# Minibinder interface on the putative HNH nuclease YajD

A proline, set in a loop just past the end of a helix, marked the centre of this site on the putative HNH nuclease YajD from Halanaerobiales. A 63-residue minibinder was modelled against it. All structures and binding effects described here were computed, and none were measured.

Target sequence: MPRRLNKPCSYPGCPELVSAGNTYCEKHRKKTKKARDKEYNKYKRNPKTRKFYGSSTWKKARARKLSKDPICEYCLPEDVTPATEVDHIIPIEVDWSLRLVESNFKSACHSCHMKKSAEDRRKYDEL

Starting binder sequence: SSSKSSRSSSEARLKRLKKRMKKIMEIFKKWAKKGGISPDEAEETYKRIVEQLEKLLKKIEEE

Predicted starting complex, target first:
Amino acid sequence: MPRRLNKPCSYPGCPELVSAGNTYCEKHRKKTKKARDKEYNKYKRNPKTRKFYGSSTWKKARARKLSKDPICEYCLPEDVTPATEVDHIIPIEVDWSLRLVESNFKSACHSCHMKKSAEDRRKYDEL
Amino acid sequence: SSSKSSRSSSEARLKRLKKRMKKIMEIFKKWAKKGGISPDEAEETYKRIVEQLEKLLKKIEEE
């Protein structure tokens, strides 16, 4: 090698070499910063969403859905698991107009709701 | 021998189903008061839940 390079970029699978003072190459430095800024904005986020979930309007819609569908709609039918939460099929962060549309509600047990939320993060956060 | 084992397995499934049925009915009653559903809506929901639970009871008895 004509010149000694310091180390590979620490991003998984990246072959680029960077000086010892840098963790990532320029491309991945920008990408990791962009991902970090996106996550921070999500947490600092959307007082509209927080206000909605605390509203009497939402609490009434949630109670109505649970009264109609007290069995988790995500579990296998034979499992007959009690529903304790209401999930927005399409997250309100994706489409605000669906926040009170009953066809966009599913009643869910906590476990299925957590699983669906994780799936949504993958599906929509990468758009 | 085999009847004892079969009865014990069915007893466990039945116990679990009864516990879940109780929780489901508690959730229905709690939220029916708070959810503002009409008497007709409440009756329709109750019938649907009972039918679903009765189907499952029958299925366990057939096994």

That proline, target P70, lay against binder I24, I27, F28 and I49. To one side ran the target helix carrying A63, R64, S67 and K68, and to the other lay target E78 through P82. Each mutant was made from, and compared with, the best design up to that point, called the parent sequence. Substitutions always refer to the binder.

## Around target R64 and the prolines

G35→A changed a glycine in the binder's first helix that only grazed target K60, A63 and R64. The mutant scored above the starting design and became the parent sequence. The alanine rested against A63 and R64, while binder I37 lost its packing against R64. The added methyl probably filled a small gap, and alanine also suits a helix better than glycine.

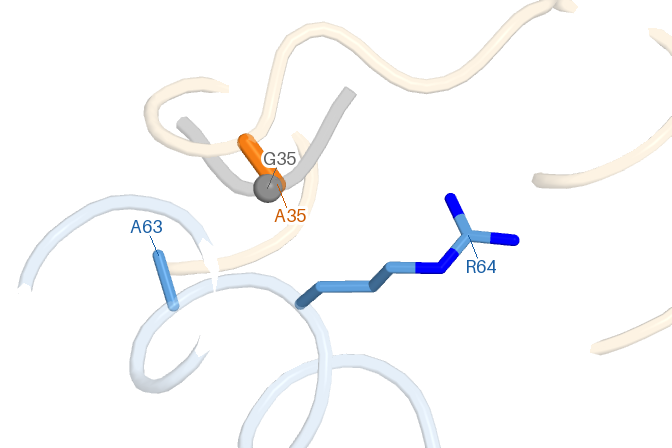
G35→A beside target A63 and R64, with the old side chain in gray, the new one in orange and target residues in blue. Dashes in these pictures mark polar contacts in a single prediction; the text counts only contacts that most of the models share.

I27→W replaced a first-helix isoleucine that lay against target P70 and P82. It was predicted to be severely damaging. No reliable binding arrangement emerged, perhaps because the indole was too bulky for the space by the prolines.

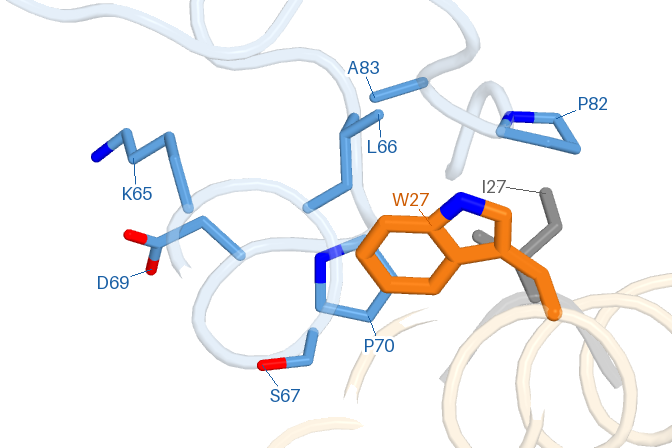
I27→W overlaid on the parent pose, near target L66, P70 and P82.

E41→I removed a second-helix glutamate that formed a salt bridge with target R64. This mutant scored far below the parent sequence, and its position on the target became uncertain. Isoleucine cannot pair with arginine's charge, so the lost bridge was the likely cause.

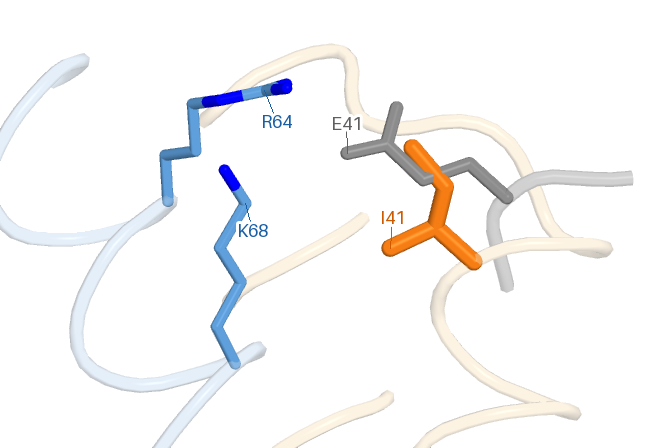
E41→I overlaid on the parent pose, with target R64 and K68.

I27→Y put a different aromatic residue in place of the isoleucine touching target P70 and P82. The predicted damage was again severe, with no dependable pose. Aromatic rings often stack well on proline, but these two results suggested room for only a compact side chain.

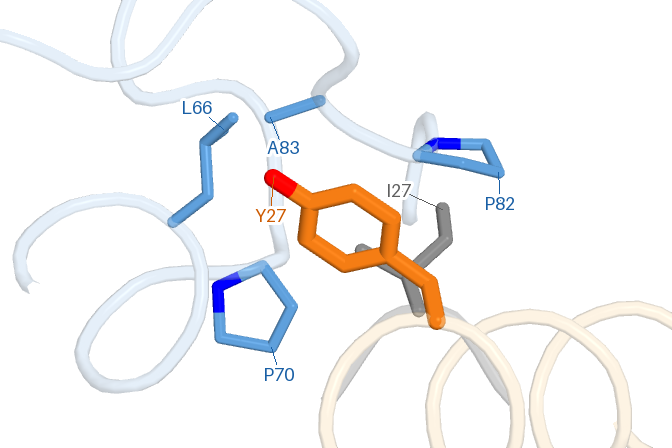
I27→Y overlaid on the parent pose, among target L66, P70, P82 and A83.

## Along the target loop and its edges

I49→T altered a second-helix residue that leaned on target P70. The mutant scored below the parent sequence. Threonine only brushed P70 and I71, and being shorter and more polar, it probably covered the proline ring less well.

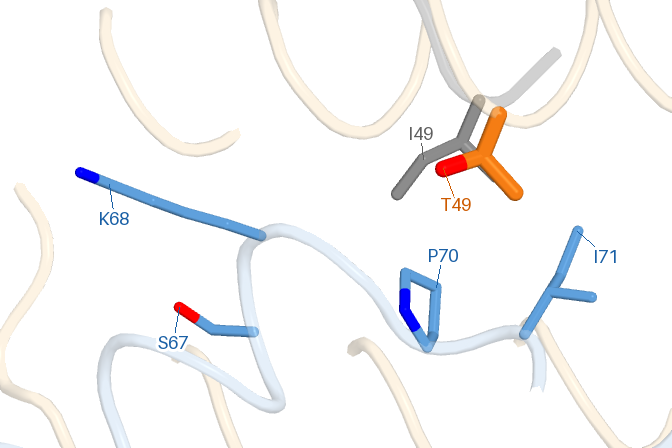
I49→T next to target P70 and I71.

R20→Y exchanged a first-helix arginine that lay along target D79 and hydrogen-bonded to its backbone. Heavy damage was predicted, and the binder could not be placed with confidence. A rigid ring may have been unable to reproduce the reach and hydrogen bonding of arginine.

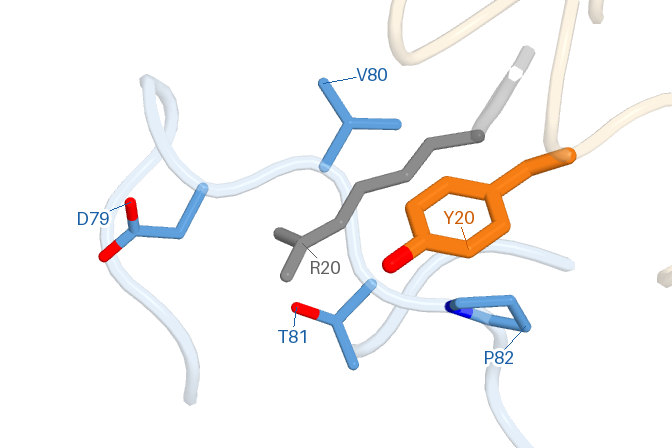
R20→Y with target D79, V80, T81 and P82.

T45→E introduced an acid in the second helix, where threonine touched target K68. It was predicted to be tolerated, scoring about level with the parent sequence, and was not kept. Glutamate still lay against K68 but formed no salt bridge, which may explain why the opposite charge brought no gain.

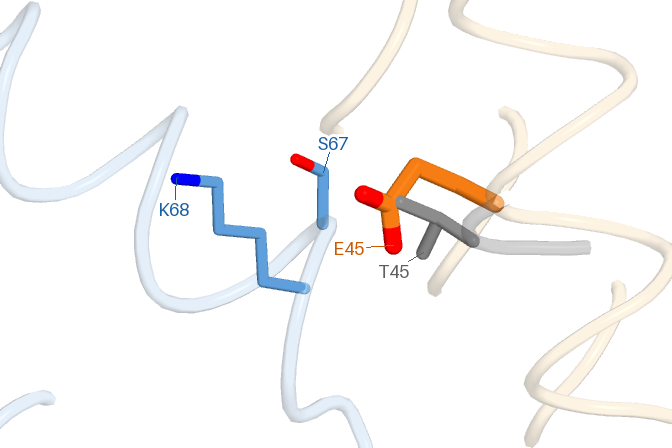
T45→E beside target S67 and K68.

T45→I + R48→V + Q52→R changed a stretch of the second helix. T45 had touched target K68, R48 had made a hydrogen bond to the K68 backbone and a salt bridge with D69, and Q52 had skimmed I71. The mutant fell far below the parent sequence and gave no trustworthy complex. Valine could make neither of R48's polar interactions, a plausible cause, although no substitution was tested alone.

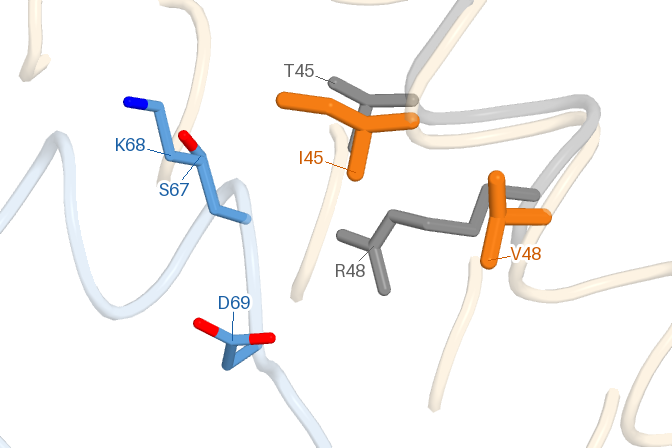
T45→I and R48→V overlaid on the parent pose, with target S67, K68 and D69.

R20→L placed an aliphatic side chain where arginine had contacted target D79 and bonded to its backbone. The substitution was predicted to be highly damaging, leaving the binding mode unresolved. Together with the tyrosine result, this suggested that hydrophobic bulk could not replace a long hydrogen-bond donor here.

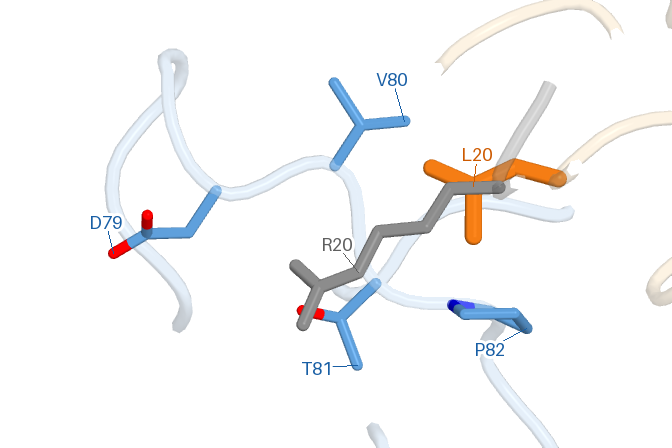
R20→L near target D79 through P82.

I24→M + K34→I + T45→M involved both helices. I24 had nestled among target P70, I71, V80 and P82, K34 had lightly touched A63, and T45 had met K68. The combination scored far below the parent sequence, with no convincing pose. Methionine may have fitted the central hollow less well than branched isoleucine, but the other substitutions could also have contributed.

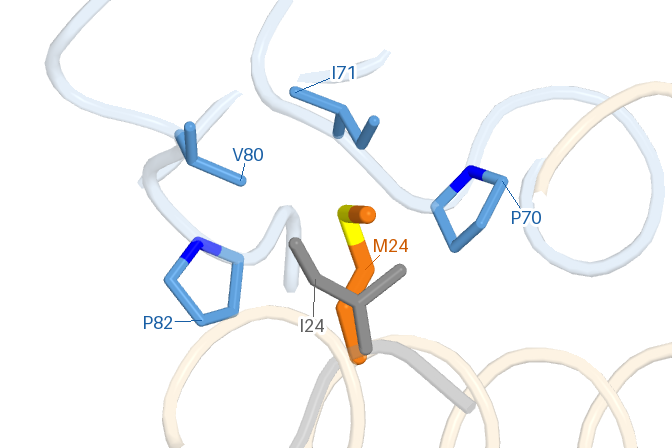
I24→M overlaid on the parent pose, among target P70, I71, V80 and P82.

## The target helix and the interface rim

W31→M replaced a first-helix tryptophan spread across target R62, A63, L66 and S67. This was predicted to be advantageous, and the mutant became the parent sequence. Methionine kept the contacts with A63, L66 and S67 but not R62, and binder R20 gained packing against target P82. A slimmer, flexible side chain may have let the binder settle more closely.

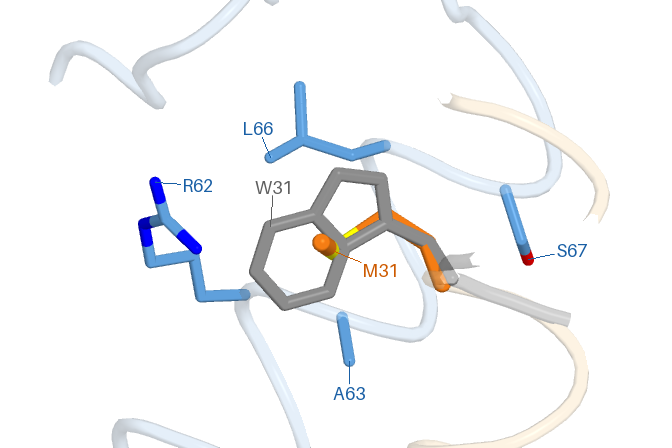
W31→M against target R62, A63, L66 and S67.

I37→A shortened a residue in the loop between the binder's helices, which by then only grazed target R64 and S67. The prediction was essentially unchanged, so the substitution counted as tolerated but was not carried forward. Alanine made no lasting target contact, implying that this position contributed little.

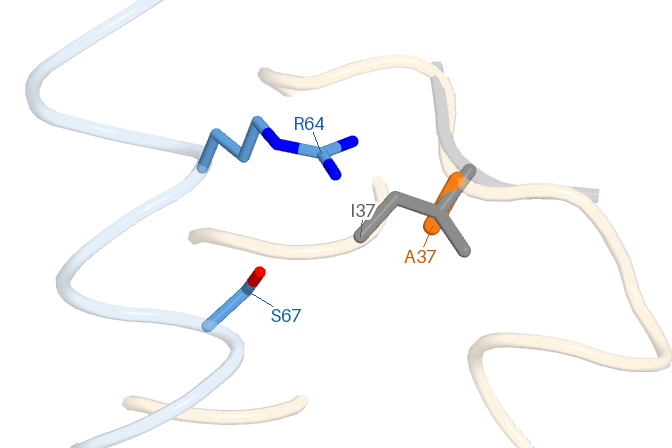
I37→A near target R64 and S67.

A32→G + L53→K + K59→R changed peripheral positions. A32, in the first helix, had brushed target S67. In the second helix, L53 had skimmed target I71 and V80, and binder K59 had no steady contact. The mutant scored above the parent sequence and replaced it. G32 still brushed S67, K53 made no lasting contact, and R59 just reached target E78.

Elsewhere, binder M21 and Q52 gained packing on target V80, and Q52 hydrogen-bonded to the P77 backbone, while binder L17 left V80 and F28 left S67. A small shift in the binder's seating may have produced the gain, which could not be assigned to any one substitution.

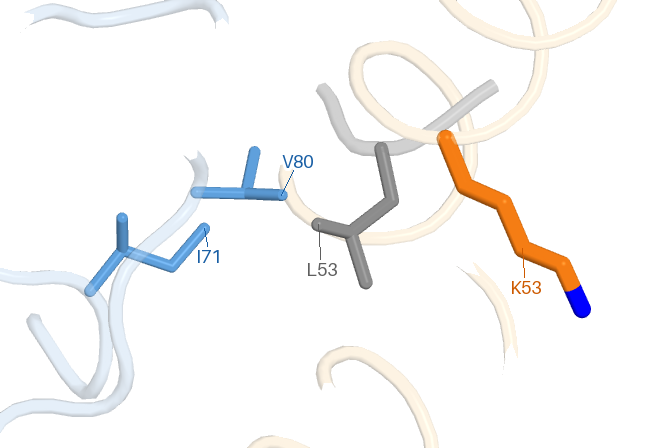
L53→K with target I71 and V80.

K34→E + A42→F + K53→V altered a first-helix lysine resting on target A63 and two second-helix residues without steady target contacts. The set was predicted to be damaging. E34 still touched A63, F42 made no lasting contact, and V53 grazed V80, while binder M21 lost V80 and I37 lost R64. Those losses may have mattered, but the contacts did not single out a responsible substitution.

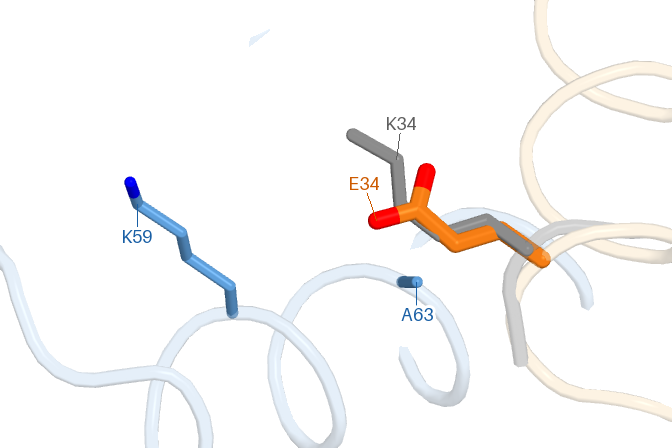
K34→E beside target K59 and A63.

## Over target V80 and P70

L56→K put a charge in the second helix, where leucine lay against target E78 and V80. The mutant scored far below the parent sequence and lacked a credible pose. Although lysine might have paired with E78, the leucine's nonpolar cover of V80 was probably worth more.

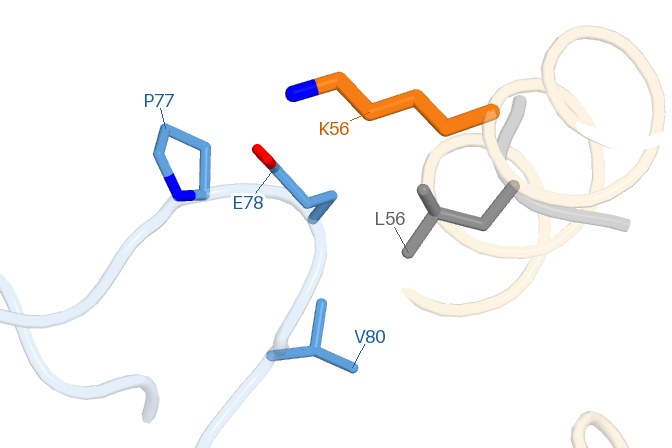
L56→K overlaid on the parent pose, with target P77, E78 and V80.

F28→L reduced a first-helix phenylalanine that sat against target P70. Severe damage was predicted. Leucine still touched P70 and also reached S67, but binder R20 and M21 both lost target V80, I37 lost R64, and R20 picked up T81. The aromatic ring may have both covered the proline and held the binder at a favorable angle.

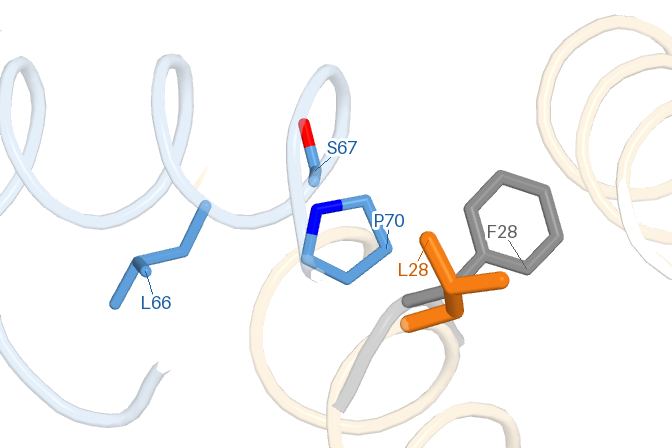
F28→L near target L66, S67 and P70.

L56→Q substituted a neutral polar residue for the leucine on target E78 and V80. It too scored far below the parent sequence, with no reliable placement. Since charged and uncharged replacements fared alike, loss of hydrophobic packing was the simplest explanation.

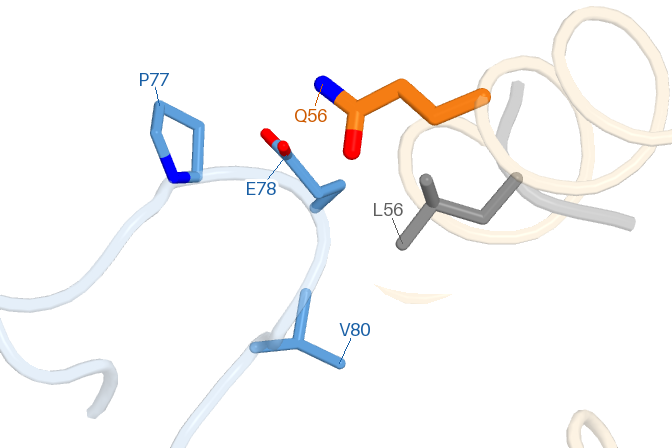
L56→Q overlaid on the parent pose, beside target P77, E78 and V80.

## The whole interface

The best design carried G35→A + W31→M + A32→G + L53→K + K59→R. It scored far above the starting design, and its interface was predicted with confidence.

Final binder sequence: SSSKSSRSSSEARLKRLKKRMKKIMEIFKKMGKKAGISPDEAEETYKRIVEQKEKLLKRIEEE

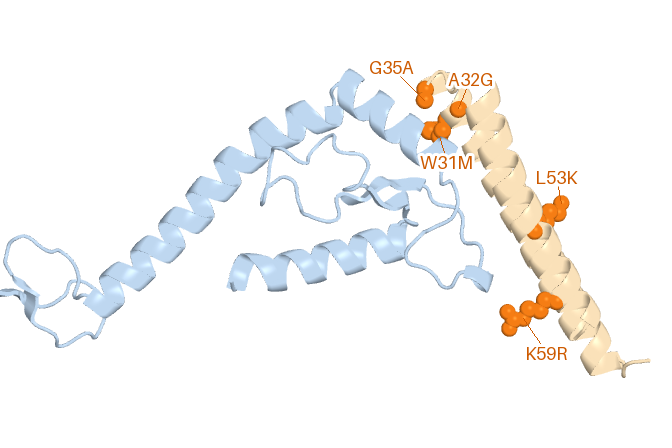
The final complex, with the target in pale blue, the binder in pale orange and the side chains that differ from the start as orange spheres.

The predictions favored a closely fitted nonpolar centre over target P70, I71, V80 and P82. On the binder, this meant compact isoleucine at 27, an aromatic ring at 28, isoleucine at 49 and leucine at 56. I24 sat at the heart of this patch, though it was never changed alone. Against the target helix, methionine was preferred to tryptophan at 31, and alanine to glycine at 35.

Around that centre, the predictions favored polar anchors: binder R20 to the target D79 backbone, E41 to R64 and, on less direct evidence, R48 to the K68 backbone and D69. Binder positions 37 and 45 accepted alanine and glutamate, respectively, without benefit. The changes to avoid were large aromatics at 27, leucine at 28, polar residues at 49 or 56, and hydrophobic replacements for the charged anchors.